Editing a Minibinder Against a Tetratricopeptide Repeat Protein

The starting design was an 89-residue minibinder that lay against a helical surface of its target, a tetratricopeptide repeat protein from Rotaria magnacalcarata. All structures and binding outcomes described here were computed, and none was measured by experiment.

Target sequence: MYNNIGTVFCQMNDFSNVCLYYEKSLAIKKKILPLNHPSLASTFNNLAEISFKRGDYEDALRQFLEVLHIDLRTLPPYHTSLANTYHNIGFIQMEQKHYVQALENITKALDIAKKSNHPDMHEYQKLIDTIVGVMIIK

Starting binder sequence: FLLDFEKFKDTKIQIRVMLYVMKNILKFLEKSGSEDNKENYKAFKKMYKKGKKALKEGDPKDLRKLAKELRQFMESSGILEELKEYKRQ

The two are predicted to dock like this:
Amino acid sequence: MYNNIGTVFCQMNDFSNVCLYYEKSLAIKKKILPLNHPSLASTFNNLAEISFKRGDYEDALRQFLEVLHIDLRTLPPYHTSLANTYHNIGFIQMEQKHYVQALENITKALDIAKKSNHPDMHEYQKLIDTIVGVMIIK
Amino acid sequence: FLLDFEKFKDTKIQIRVMLYVMKNILKFLEKSGSEDNKENYKAFKKMYKKGKKALKEGDPKDLRKLAKELRQFMESSGILEELKEYKRQ
């Protein structure tokens, strides 16, 4: 399937071809799957990661917001995937130096991570400490 | 500072951000080991605990008053300026 081909291209660092194959996968899935299907969220997530690696932060944010929209409607409130998505949004916002928005989203990720015993809980806390440290200096 | 706490429109988030800052201050004060910093550490830890308790139990109107109190405490202490100078090295 197109998702598997996209993973192979990512290993070869060919981001343009990876985006093309994930976009084709998304188009097919939208034709055959319900609008809030978890497989759509997975494909949006893969696209968002590639967009981020390319430096296309606006595309990456838009794509992660699609993931969040689906996950909020389909997952329990403390599901680990919600924490991952909030963290990814906040991380991109940190790279954009949008520190207020980044702290808001990573704080949501940490709150969920604590209640779900998420394995990356300490990473989220470390990221918050980093952002706060930058904001203190500036 | 880039940390303008009033930019956080949600009062609970303002308090959470201030608690993150206080956590940084507590780590800084603990590492320095001076006698003055032991007293400052106790004061900041007391305020940190007050803020955490308020987030769990607080009335929204009381939270706005507490946010102002925490902000004024941190700004008046001079410790933020010391931390800023330390981190620039």

In the binder's opening loop, L2 and L3 rested on target M135, and F8 on target V100, L103 and E104. Along the binder's first helix, I13, V17, Y20, V21 and N24 covered a largely nonpolar stretch running from target L103 and E104 to I128, V132 and I136. Binder R16 and K27 formed salt bridges with target D111 and D129. From the binder's fourth helix, L83, K84 and K87 met target I136 and I137.

The first mutant carried K23E, at a first-helix lysine that only grazed target Q125. It came out ahead of the starting design in the prediction and became the best design so far. E23 made no lasting target contact, but binder K9 gained a backbone hydrogen bond to target E104, and binder N24 bonded to the backbone of target D129. Any benefit of reversing the charge was probably indirect.

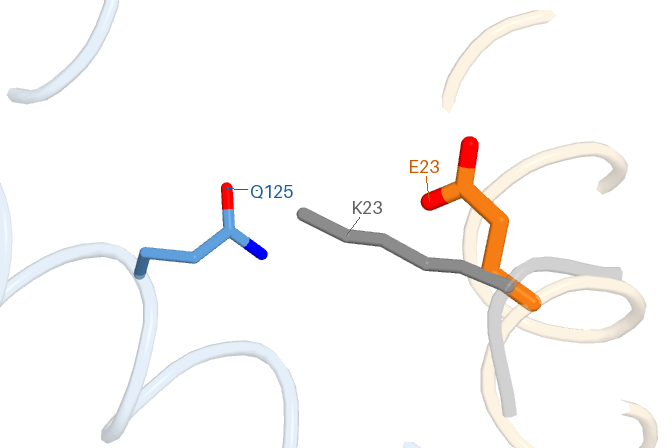
K23E beside target Q125, with the old side chain in gray, the new one in orange and target residues in blue. Here and below, any dashes link polar atoms that lie close in one sampled model; the text counts only contacts that most of the models share.

The next mutant, built on K23E, was K7V+F8Y. In the loop, K7 had brushed target V100 and E104, while F8 sat against both and against L103. The pair was predicted to weaken binding greatly, and no reliable pose emerged. A hydroxyl may have been unwelcome near these nonpolar residues, but the two edits could not be judged separately.

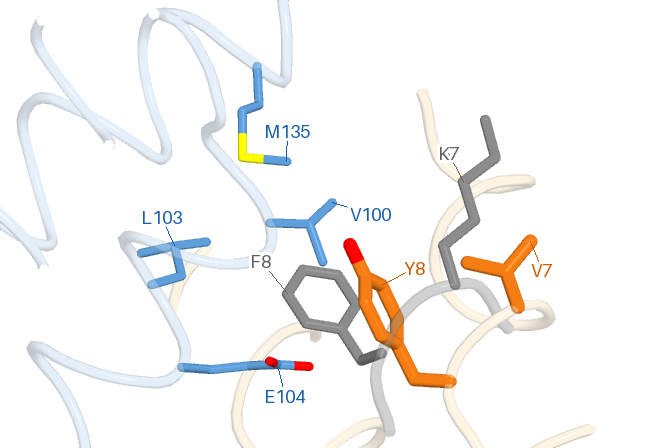
K7V+F8Y laid onto the earlier pose, near target V100, L103, E104 and M135.

R16H+K84I changed the arginine that lay on target T107 and paired with D111, close to the like charge of K114, along with a lysine resting on target I137. This mutant was a far poorer predicted binder and could not be placed with confidence. Histidine is shorter than arginine and mostly neutral, so a lost salt bridge was plausible, although K84I may have contributed.

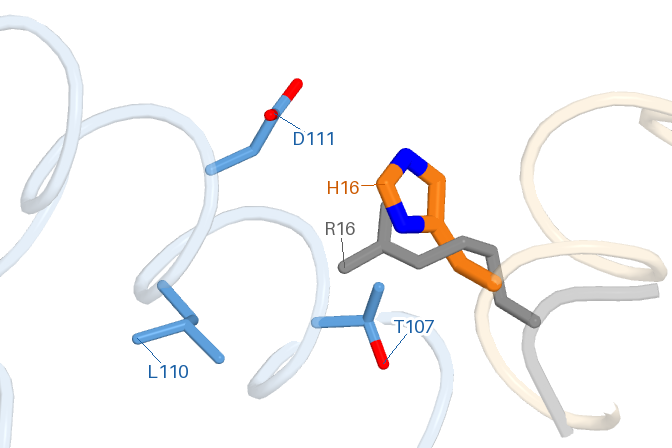
R16H near target T107, L110 and D111.

V21K replaced a first-helix valine nestled against target V132 and I136. It fell far behind in the prediction, with no dependable pose. The likely cause was a charge pushed into a hydrophobic patch, where it would lose water without finding a partner.

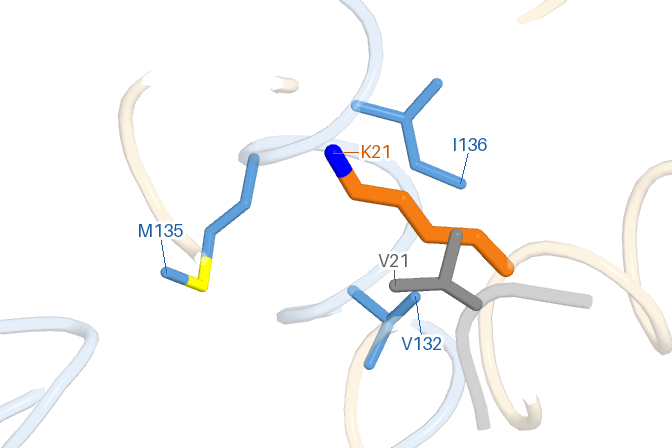
V21K laid onto the earlier pose, facing target V132, M135 and I136.

K49A altered a second-helix residue that had no regular contact with the target. The edit was predicted to weaken binding. Alanine stayed clear of the target too, and binder I13 picked up packing on target E104, so the contacts did not explain the result.

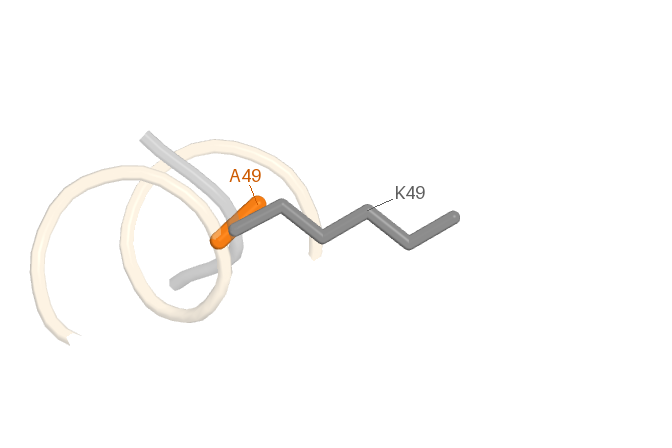
K49A, with no target residue near enough to be drawn.

K9A shortened the loop residue whose backbone hydrogen-bonded to target E104. The result was a much poorer predicted binder. That bond survived, but binder L3 left target M135 as F1 arrived there, and binder N24 and K27 lost their polar links to target D129. The lysine side chain may have helped position the loop, or offered a favorable charge near E104.

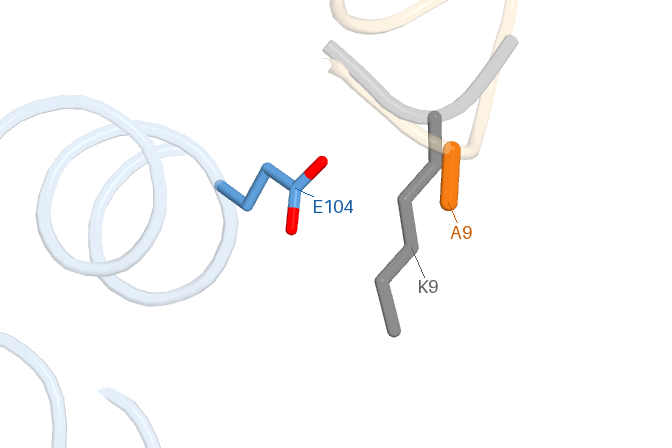
K9A next to target E104.

In the fourth helix, K87F exchanged a lysine that lay against target G133 and I137. The mutant came out behind in the prediction. Phenylalanine kept those contacts and reached target I136 as well, but binder V21 and N24 both lost their packing on I136. The ring seemed to compete with the first helix for the same surface.

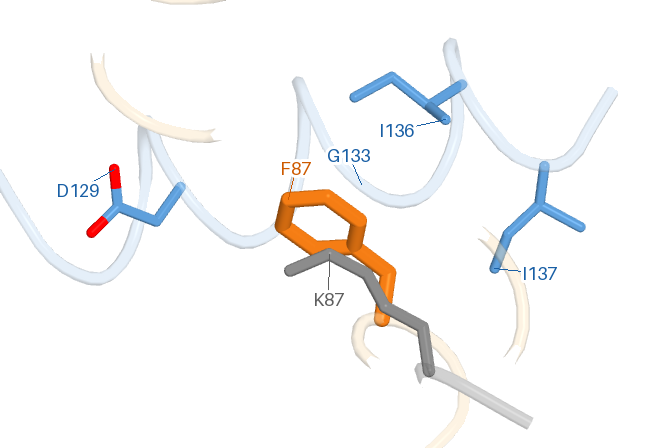
K87F among target D129, G133, I136 and I137.

R16Y changed, on its own, the arginine that touched target T107 and bridged to D111. It was predicted to weaken binding sharply, and its placement on the target was uncertain. Tyrosine carries no positive charge, which suggested that the pairing with D111 mattered.

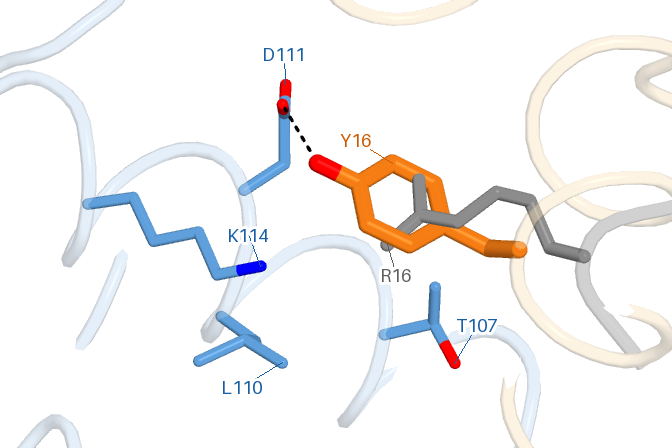
R16Y near target T107, L110, D111 and K114.

F8H+V17T made two residues more polar: F8, which covered target V100, L103 and E104, and V17, which leaned on L103. This was a poorer predicted binder. The pose shifted, with H8 holding only V100 while T17 still met L103, and binder K9 lost its backbone bond to E104. Weaker hydrophobic cover was a likely reason, though neither edit was isolated.

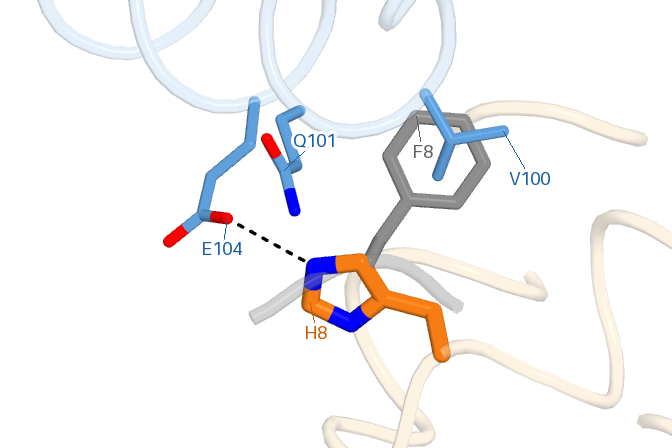
F8H beside target V100, Q101 and E104.

N24F replaced a first-helix asparagine that hydrogen-bonded to the backbone of target D129 and touched V132 and I136. It was predicted to strengthen binding, and K23E+N24F became the best design so far. The hydrogen bond was gone, but the ring spread over target V132, G133 and I136, and binder I13 settled onto target E104 and T107. Glycine has no side chain, so G133 probably left room for a flat ring whose burial outweighed the lost bond.

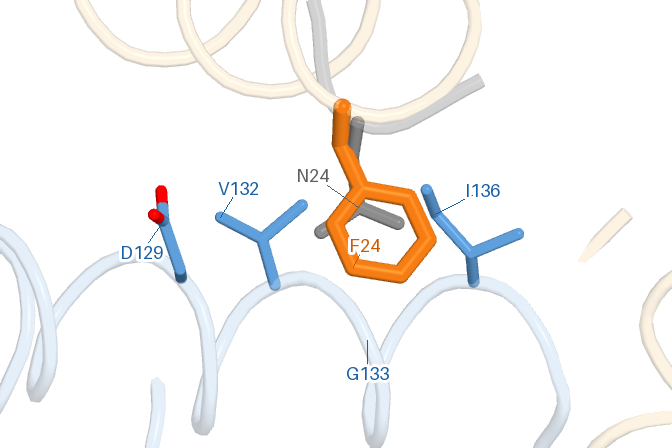
N24F with target D129, V132, G133 and I136.

R16Y was then tried on this new background, where the arginine still paired with target D111 near K114. The mutant came out behind in the prediction. This time there was a pose, in which tyrosine lay on target T107 and hydrogen-bonded to D111, while binder K9 lost its hold on target E104. A neutral hydrogen bond apparently could not stand in for the salt bridge.

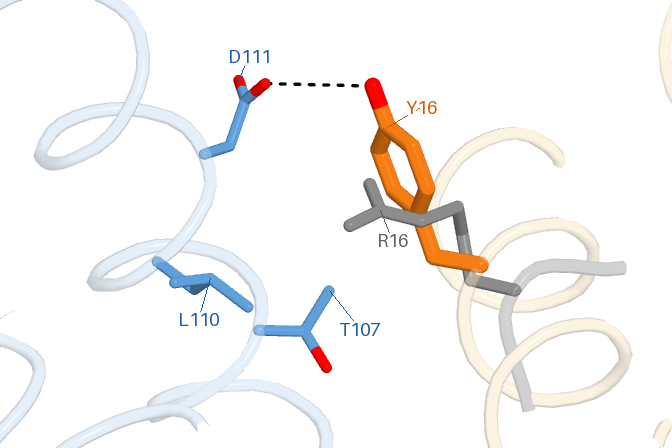
R16Y with target T107, L110 and D111.

F8Y+R16A combined an edit to the ring on target V100, L103 and E104 with removal of the arginine at target D111. Together they were predicted to weaken binding. Y8 hydrogen-bonded to the backbone of V100 but left L103, A16 scarcely reached target T107, and binder K9 again let go of E104. Tyrosine could thus be accommodated at position 8 in this background, and the missing salt bridge may have accounted for some or all of the loss.

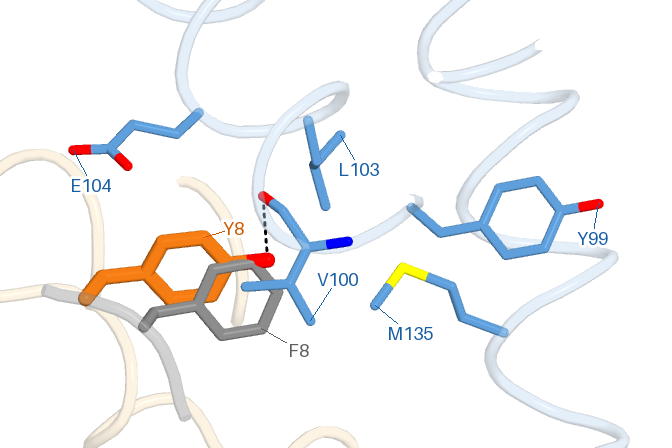
F8Y among target Y99, V100, L103, E104 and M135.

I13Q replaced the first-helix isoleucine that sat against target E104 and T107. It came out far behind in the prediction. Glutamine formed hydrogen bonds to T107 and to the backbone of E104, but binder Y20 lost its own bond to T107. The new bonds probably did not repay the cost of burying an amide and displacing a neighbor's interaction, even though the target residues here were polar.

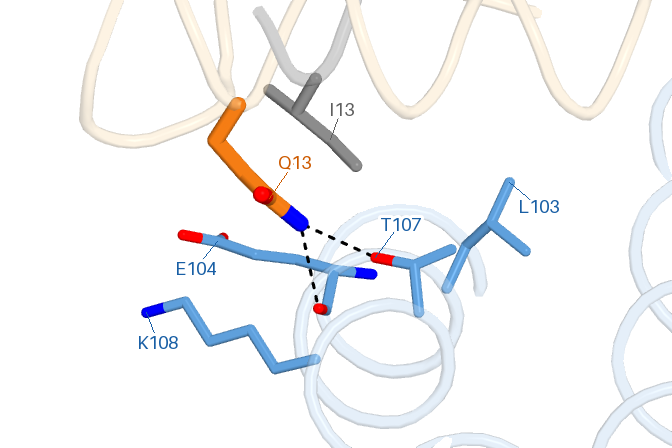
I13Q facing target L103, E104, T107 and K108.

R16L put a hydrophobic side chain in place of the arginine bridging to target D111. The mutant was a poorer predicted binder. Leucine rested on target T107 and D111, and binder K12 took over the salt bridge, but this brought K12 near the like charge of target K115. Binder I13 and Y20 also lost interactions with T107. A bridge from position 12 seemed an inadequate substitute.

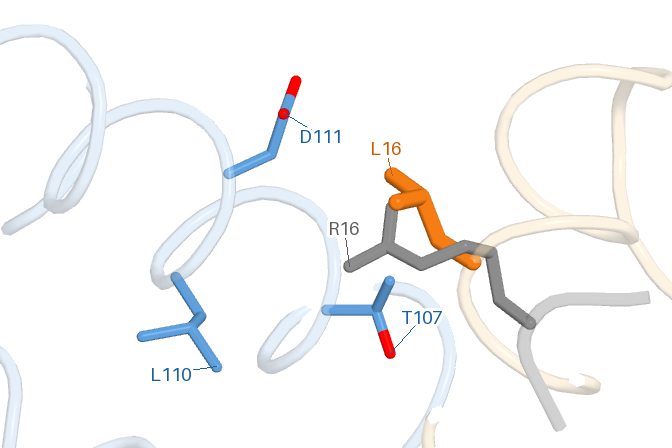
R16L beside target T107, L110 and D111.

K84R was a conservative edit to the fourth-helix lysine lying on target I137. Predicted binding was essentially unchanged, and the edit was not kept. Arginine preserved the packing and added a hydrogen bond to the backbone of I137. A bond so near the end of the target chain may have been too exposed to water to add much.

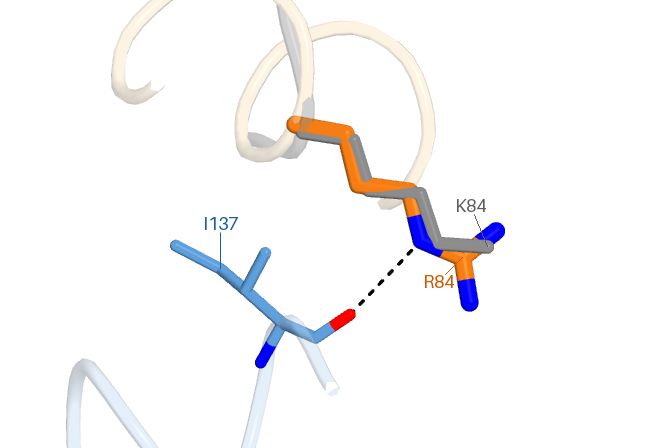
K84R next to target I137.

Y20K+V21K changed adjacent first-helix residues. Y20 had hydrogen-bonded to target T107 and lain against it and I128, while V21 touched target I136. The pair was predicted to weaken binding severely, and no trustworthy pose was found. Charges probably suited this nonpolar face badly, but V21K alone had already caused a large predicted loss, so the cost of Y20K remained unknown.

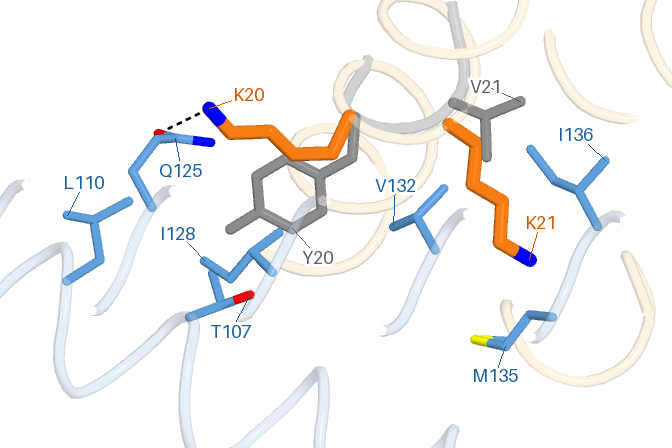
Y20K+V21K laid onto the earlier pose, near target T107, I128, V132 and I136.

L2A+L83I edited two leucines that by now made only glancing contact, L2 with target M135 and I136, and L83 with target I136 and I137. This mutant was a better predicted binder, and both edits joined K23E and N24F in the best design so far. A2 met target K138, while I83 only skimmed I137. Elsewhere, binder F8 reached target M135 and binder L80 reached target I136. The edits may have let these neighbors settle closer, but neither could be credited alone.

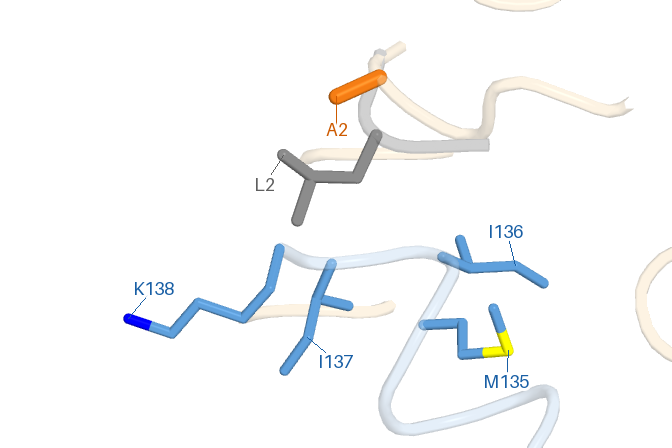
L2A near target M135, I136, I137 and K138.

R16L was repeated on that design, in which the arginine remained paired with target D111. It came out behind in the prediction. As before, leucine lay on target T107 and D111, and binder K12 bridged to D111 close to target K115. Binder F8 lost target M135, and binder K9 lost target E104. Added packing again appeared unable to replace the arginine's charge and reach.

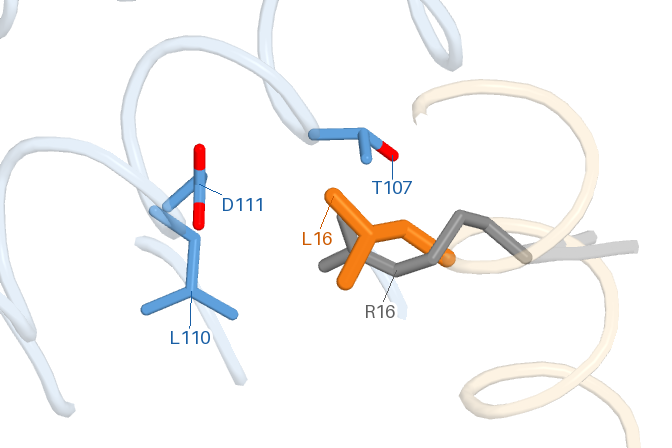
R16L with target T107, L110 and D111.

The best design overall was therefore L2A+K23E+N24F+L83I. It came out far ahead of the starting design in the prediction, with a confidently modelled interface.

Final binder sequence: FALDFEKFKDTKIQIRVMLYVMEFILKFLEKSGSEDNKENYKAFKKMYKKGKKALKEGDPKDLRKLAKELRQFMESSGILEEIKEYKRQ

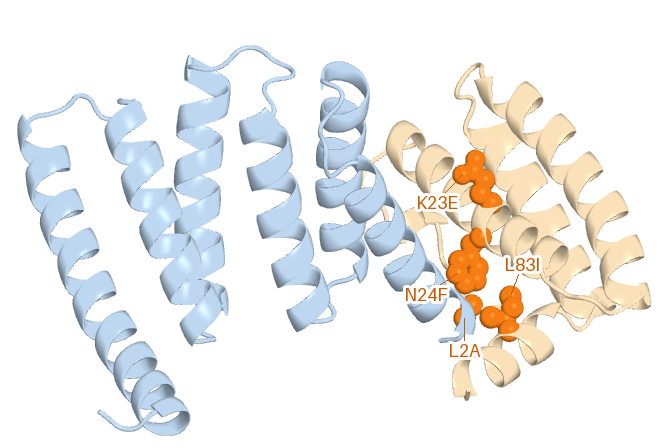
The final complex, with the target in pale blue, the binder in pale orange and the side chains that differ from the start as orange spheres.

Against this target, the predictions favored a hydrophobic first-helix face with well-placed charges beside it. They preferred phenylalanine at binder position 24 over target V132, G133 and I136, valine at 21 against I136, and isoleucine at 13 against E104 and T107. Binder F8 and V17 covered the area around target L103, and Y20 joined target T107 and I128, although these three were only ever edited in pairs. Arginine at 16, paired with target D111, was preferred in every comparison despite nearby K114, and lysine at 9 was preferred to alanine beside target E104. Binder K27 kept its untested salt bridge to target D129, and either lysine or arginine served at 84 against target I137. Glutamate at 23 and the L2A+L83I pair were favored at the margins.

The predictions argued against a charge at binder position 21, an amide at 13, a neutral residue at 16, and a ring at 87 that competed for target I136. They also gave no reason to add hydrogen bonds for their own sake: mutants that gained them could be level or poorer predicted binders, while N24F gave one up and was predicted to strengthen binding.